# Single substitutions in a nanobody against a Deinococcus RNA-binding protein

The target is an RNA-binding protein from unclassified Deinococcus; the sequence shown may be only one of its domains.

Target sequence, numbered sequentially from the first residue: AAAAHGFHDPHHVKPGVGEATRVFLRRRPAHLILRGENHPDTLHLLTLARQSGVPVTTQADLPYLAVATIAGGAE

Starting nanobody, numbered sequentially rather than by an antibody scheme: QVQLVESGGGLVQAGGSLRLSCGASGTISSFNIIGWYRQASGKQRELVASIIFYDILLYADSVKGRFTISRDNAKNTVYLQMNSLKPEDTAVYYCKAQRFRGDPLYAYWGQGTQVTVSS

This is the structural model for those sequences.
């Protein structure tokens, strides 16, 4: 899953709904990956991504409900 | 276990206002995300408004400027003030609370309250 979306560095990959949400609130993620576009537990992430222009990809076999990626380094 | 109960729904003419309340049996300040969702007949449930990490407010584009989410931790209650209502706001409105570590471990839904906006 990580390789399909260009995950090169664990510090740039933030798996889980909680961690993805924190990324949106601290900085703008580079990409949001969702297990399902209509999953009720990630609707706030979809809304945040669309409102901030963050690309969204749906991946049904994602082991987390959501993964956010960040560019350019760890915080 | 937390129970959420919505109230304040009803029939209102377009342009009118309603205030929804969501009372919780547990402490709402312990949740990472509390918000309102709605589902119109034949459509998927959508986010309306949410309070994230105590004080960050998120609104759907379709309700910005018309709806306001707030909470009163002492009354253990979350509110949705809905102004300038339109027929397309007609839906069952649900309160939802989430607490998570990584993926959601705990999410609770109310049973919903009907809002009907007549033209």
């Amino acid at each position: 899953a990580a390789a399909a979306h260009g995950f090169h560095d664990p510090h740039h990959v933030k798996p889980g709904v909680g961690e993805a949400t924190r990324v949106f609130l601290r900085r703008r993620p580079a990409h949001l990956i969702l297990r399902g576009e209509n999953h009720p537990d990630t609707l706030h992430l979809l809304t945040l991504a669309r409102q901030s222009g963050v690309p969204v990809t749906t991946q049904a076999d994602l082991p987390y409900l959501a993964v956010a990626t960040i560019a350019g380094g760890a915080e | 276990q937390v129970q959420l109960v919505e109230s304040g729904g009803g029939l209102v003419q377009a342009g009118g206002s309603l205030r929804l309340s969501c009372g919780a049996s547990g402490t709402i300040s312990s949740f990472n995300i509390i918000g309102w969702y709605r589902q119109a007949s034949g459509k998927q449930r959508e986010l309306v408004a949410s309070i994230i990490f105590y004080d960050i407010l998120l609104y759907a584009d379709s309700v910005k400027g018309r709806f306001t989410i707030s909470r009163d931790n002492a009354k253990n209650t979350v509110y949705l003030q809905m102004n300038s209502l339109k027929p397309e706001d007609t839906a069952v409105y649900y309160c939802k609370a989430q607490r998570f570590r990584g993926d959601p471990l705990y999410a609770y839904w109310g049973q919903g309250t009907q809002v009907t906006v007549s033209s």

The structures and the binding outcomes described here all come from computer prediction, and none has been measured.

1. The first variant carries L105T, in CDR3 of the nanobody, and it ranks higher than the starting design. In the start, L105 makes no lasting contact with the target. T105 rests against D41, a loop residue of the target, while I52 in the binder's CDR2 also gains a contact with the target's H44. A plausible reason is that a small, polar threonine suits the neighbourhood of a charged aspartate better than a greasy leucine does. L105T is carried forward, and the design containing it becomes the incumbent.

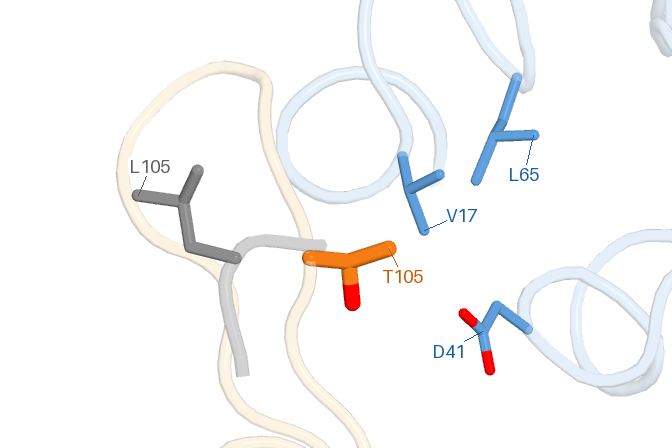
L105T in close-up, with the old side chain in gray, the new one in orange and target residues V17, D41 and L65 in blue. Dashes in these pictures mark polar contacts in a single prediction; only those that persist from model to model count as bonds in the text.

2. The substitution F53L, in CDR2, is predicted to be tolerated, leaving the ranking about where it was. The incumbent's F53 lies against three helical residues of the target: T21, R22 and L25. L53 keeps T21 and L25 but loses R22, and the binder's D61 picks up an added contact with the target's Q51. Leucine is smaller than phenylalanine but still hydrophobic, which probably explains why most of this contact survives. With no clear gain, F53 stays.

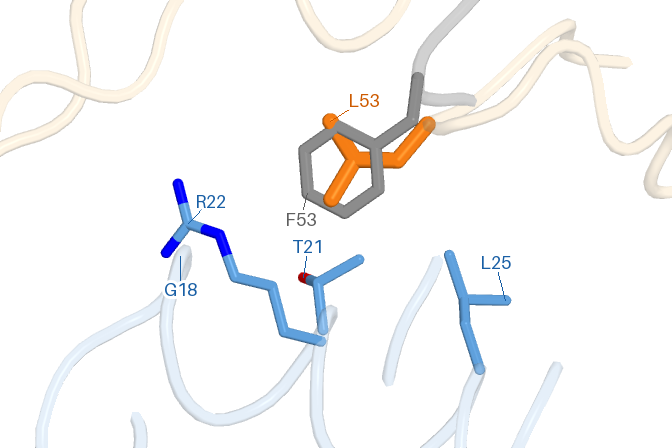
F53L in close-up, with target residues G18, T21, R22 and L25.

3. With L58Y, at the end of CDR2, the variant ranks far lower than the incumbent. L58 sits against H44, T47 and L48, all on helical parts of the target. For Y58 the model finds no placement it can trust, so there are no new contacts to compare. Tyrosine is larger than leucine and brings a polar hydroxyl, and the likeliest reading is that this site has little room for either. The incumbent keeps L58.

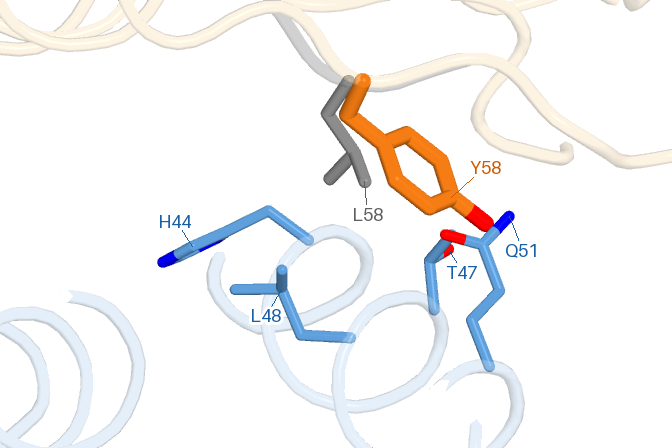
L58Y in close-up, with the variant laid onto the earlier design's pose and target residues H44, T47, L48 and Q51 drawn.

4. I33S, in CDR1, is predicted to destabilize the complex severely. I33 packs against the target's H44, and S33 has no lasting contact in its place. The surroundings shift as well: L47 loses L43, I52 loses H44, and T105 moves from D41 to V17. F100 gains H44, and the side chain of D103 gains a hydrogen bond to the backbone of L65, but these additions do not rescue the ranking. Serine is small and polar, so the loss of hydrophobic contact is a reasonable explanation. I33 remains.

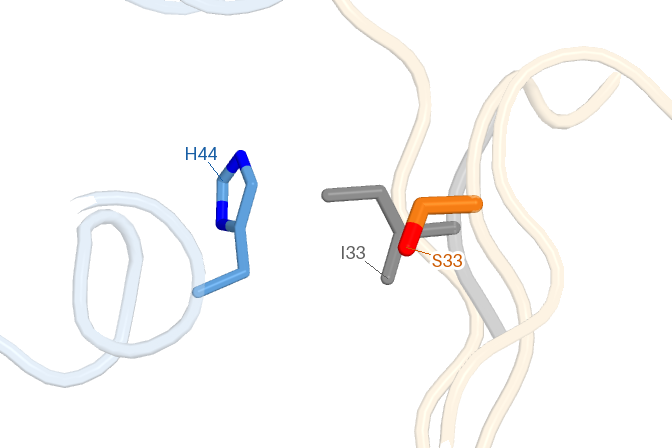
I33S in close-up, with target residue H44.

5. L58I returns to the end of CDR2, and this variant ranks lower than the incumbent, though the drop is not as large as with tyrosine at the same position. I58 still touches H44 and L48 but no longer reaches T47. Isoleucine matches leucine in size and hydrophobicity, so the difference probably lies in the shape of the side chain. L58 is retained.

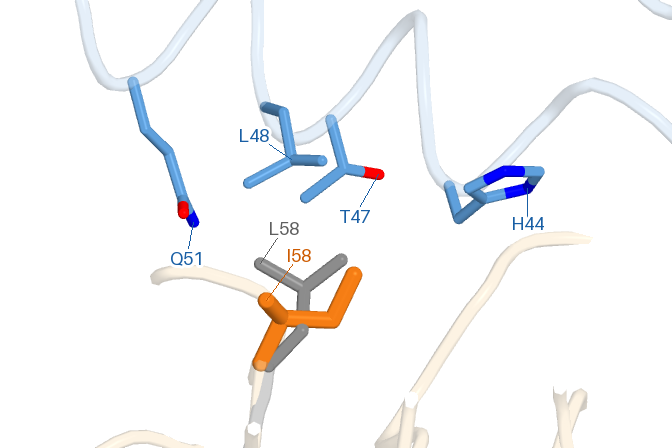
L58I in close-up, with target residues H44, T47, L48 and Q51.

6. Q98W, in CDR3, is predicted to be highly damaging. In the incumbent, Q98 lies against the target's D41, and its side chain forms a hydrogen bond to that residue's backbone. No dependable position is predicted for W98, so its contacts cannot be read. Tryptophan is much bulkier than glutamine and mostly hydrophobic, which may make it a poor replacement for a side chain engaged in a polar contact. Q98 stays in the design.

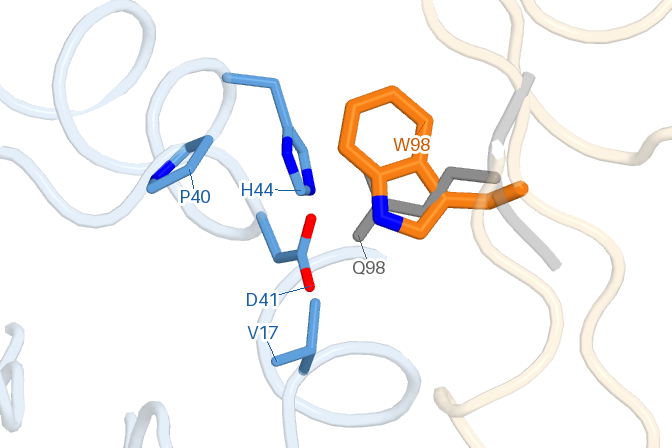
Q98W in close-up, with the variant laid onto the earlier design's pose and target residues V17, P40, D41 and H44 drawn.

7. For I56N, in CDR2, the modelled interaction gets stronger, and the variant ranks above the incumbent. Both the old isoleucine and the new asparagine rest against L25, a helical residue of the target. The listed contacts are the same before and after, so they do not explain the gain. What the result does suggest is that this position does not need a hydrophobic side chain. I56N joins L105T in the new incumbent.

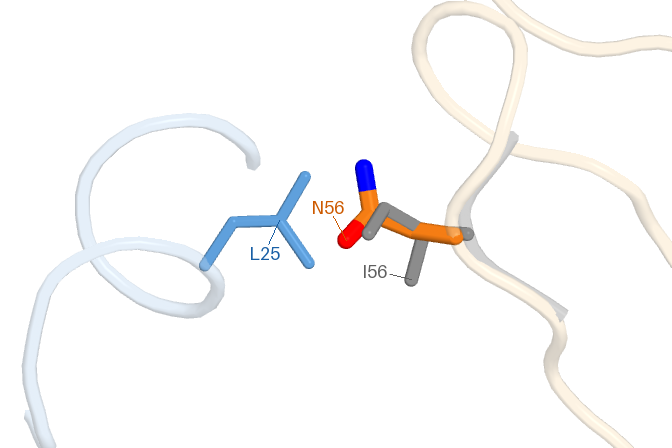
I56N in close-up, with target residue L25.

8. P104G, in CDR3, is expected to enhance affinity, and the variant moves ahead of the incumbent. Neither P104 nor G104 makes a lasting contact with the target, so any benefit must be indirect. The visible change is next door, where T105 gains a contact with the target's V17. Glycine is far more flexible than proline, and that freedom may let the loop settle a little better. P104G is carried forward, and the incumbent now holds L105T, I56N and P104G.

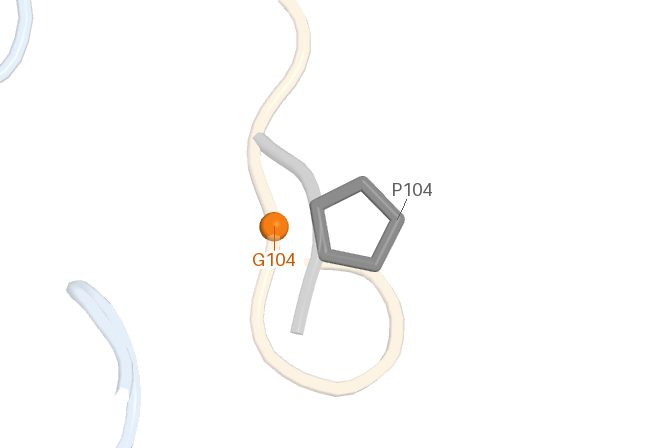
P104G in close-up, with no target residue close enough to be drawn.

9. Next comes F100D, in CDR3, which ranks lower than the incumbent. F100 packs against V17, G18 and T21, on helical parts of the target. D100 keeps V17 and G18 and adds a side-chain hydrogen bond to the backbone of G18, but it gives up T21. Two neighbouring contacts also disappear: I52 with L25, and T105 with V17. A small, charged aspartate probably cannot replace the hydrophobic surface of phenylalanine here, even with the extra hydrogen bond. F100 stays.

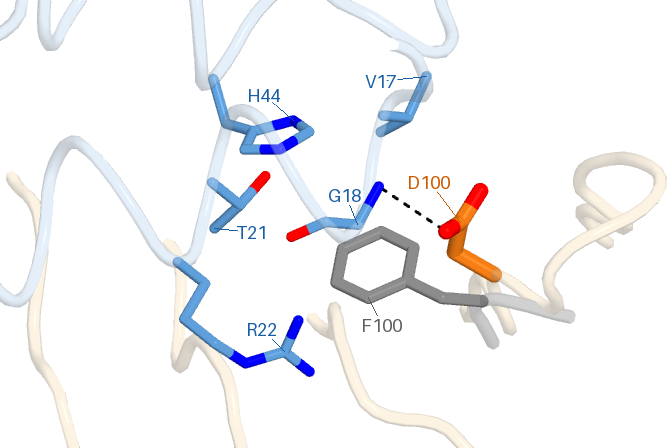
F100D in close-up, with target residues V17, G18, T21, R22 and H44.

10. D103T, also in CDR3, makes little difference to the predicted ranking. D103 rests against Y64, a loop residue of the target, and T103 does the same. Aspartate is charged and threonine is neutral, so the result hints that a negative charge is not essential at this position. As the variant is no clear improvement, the incumbent keeps D103.

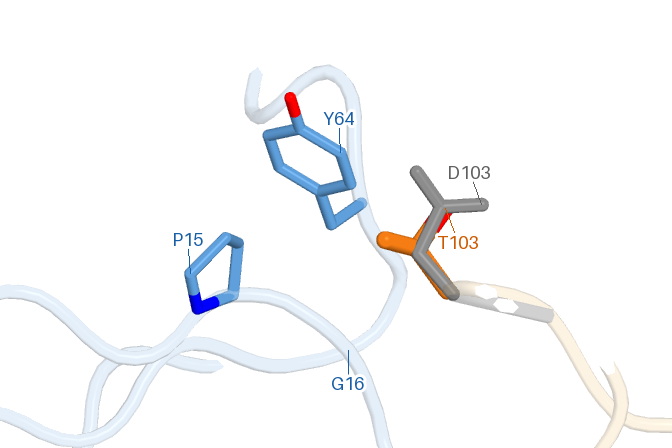
D103T in close-up, with target residues P15, G16 and Y64.

11. The substitution R101E reverses a charge in CDR3, and the variant ranks level with the incumbent. Neither R101 nor E101 has a lasting contact with the target. That absence fits the flat outcome: with no partner close by, the sign of the charge seems to matter little. R101 is left in place.

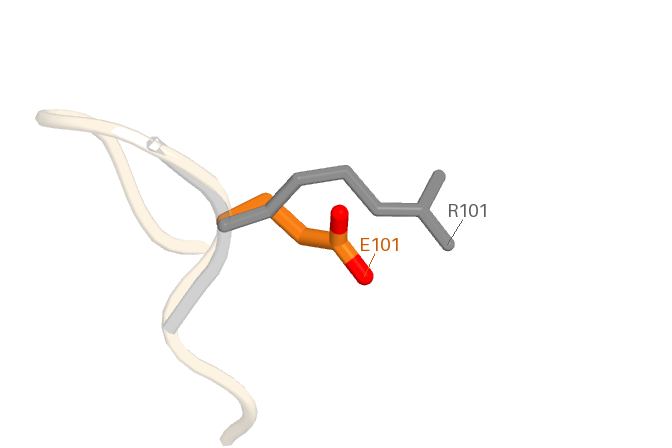
R101E in close-up, with no target residue close enough to be drawn.

12. K96Y, at the start of CDR3, is expected to reduce affinity. The side chain of K96 does two jobs in the incumbent, forming a hydrogen bond to the backbone of P40 and a salt bridge with D41, both in a loop of the target. Y96 has no lasting contact. The binder's Y37 now forms a hydrogen bond to the backbone of P40, but nothing is listed that replaces the salt bridge. Tyrosine carries no positive charge to pair with D41, and this is the likely cost. K96 is kept.

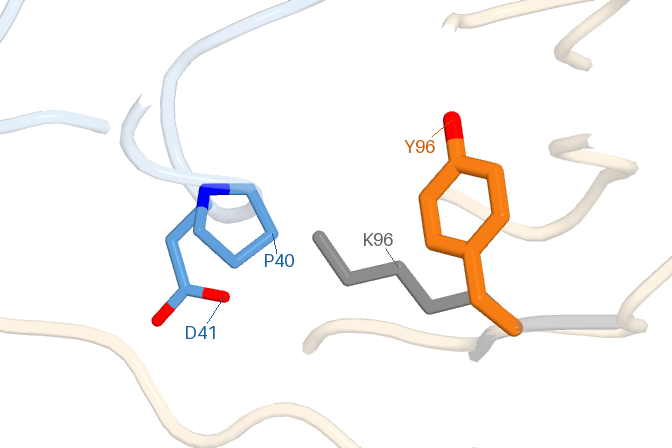
K96Y in close-up, with target residues P40 and D41.

13. F100G revisits the CDR3 phenylalanine, and the modelled interaction gets weaker. Where F100 covers V17, G18 and T21, G100 has only a marginal contact with G18. Elsewhere, I52 lets go of L25, and the salt bridge between K96 and the target's D41 is lost. Glycine has no side chain to fill the space, which probably accounts for much of the decline. The incumbent stands with F100.

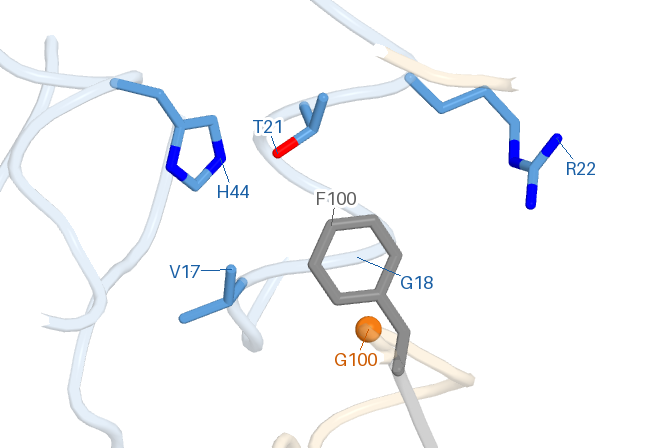
F100G in close-up, with target residues V17, G18, T21, R22 and H44.

14. F100Y keeps an aromatic ring at the same position, yet this variant also ranks below the incumbent. Y100 still lies against V17 and G18, and it gains hydrogen bonds to T21 and H44. At the same time, I52 loses L25 and T105 loses V17. The added hydroxyl is polar, and its new bonds may not repay the contacts lost around it. Phenylalanine holds its place.

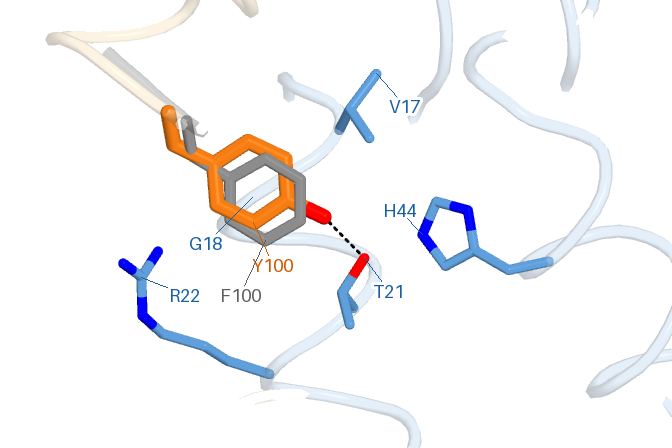
F100Y in close-up, with target residues V17, G18, T21, R22 and H44.

15. L58H, a further change at the end of CDR2, ranks far below the incumbent. L58's contacts with H44, T47 and L48 all vanish, H58 finds no lasting contact of its own, and the nanobody is modelled in a different pose on the target. Histidine is more polar than leucine, so it is probably a weak substitute in a hydrophobic contact. L58 is retained.

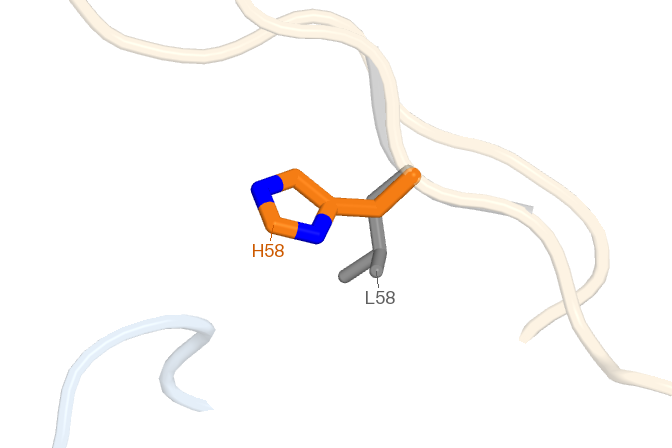
L58H in close-up, with the old binder laid onto the new pose and no target residue close enough to be drawn.

16. I52N, in CDR2, is predicted to be severely damaging. I52 packs against L25 and H44 in the incumbent. N52 instead forms a hydrogen bond to Y64, in a pose that differs from the earlier one. Replacing a hydrophobic side chain with a polar one probably removes part of what holds the original arrangement together. I52 stays, and the incumbent is unchanged.

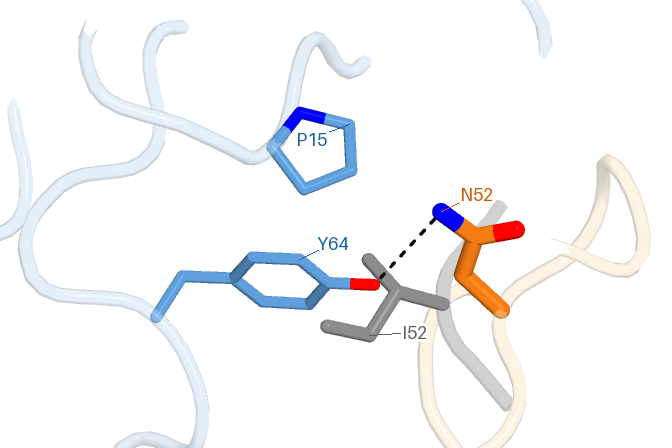
I52N in close-up, with the old binder laid onto the new pose and target residues P15 and Y64 drawn.

The overall best is therefore the design from the eighth trial, which carries L105T/I56N/P104G. It is predicted to rank far above the starting nanobody, and its modelled interface is confident.

Final nanobody sequence: QVQLVESGGGLVQAGGSLRLSCGASGTISSFNIIGWYRQASGKQRELVASIIFYDNLLYADSVKGRFTISRDNAKNTVYLQMNSLKPEDTAVYYCKAQRFRGDGTYAYWGQGTQVTVSS

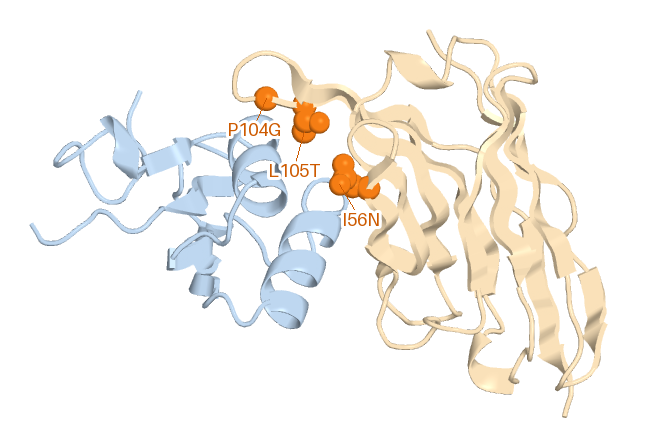
The whole final complex, with the target in pale blue, the binder in pale orange and the side chains that differ from the start as orange spheres.

What this target wants from a binder, as far as these predictions go, is a hydrophobic core with polar contacts beside it. The core is formed by I33, I52, L58 and F100, which meet helical residues of the target from V17 to L25 and from H44 to L48. The predictions favor leucine at 58, where isoleucine is worse and tyrosine and histidine are much worse. They favor phenylalanine at 100 over aspartate, glycine and even tyrosine, so extra hydrogen bonds there are no guarantee of a better ranking. Polar replacements at 33 and 52 are best avoided, although only one was tried at each. Position 53 is more forgiving, since leucine does about as well as phenylalanine.

Around the target's P40 and D41, the predictions favor side chains that can make polar contacts. K96 offers a positive charge for D41, and Q98 forms a hydrogen bond to its backbone; tyrosine at 96 and tryptophan at 98 both fare worse. Threonine at 105 is preferred to leucine.

Not every useful change adds a contact of its own. Asparagine at 56 ranks better than isoleucine for reasons the contacts do not show, and glycine at 104 helps without touching the target, perhaps through loop flexibility. Positions 101 and 103 tolerate the single change tried at each, which makes them reasonable places to explore further.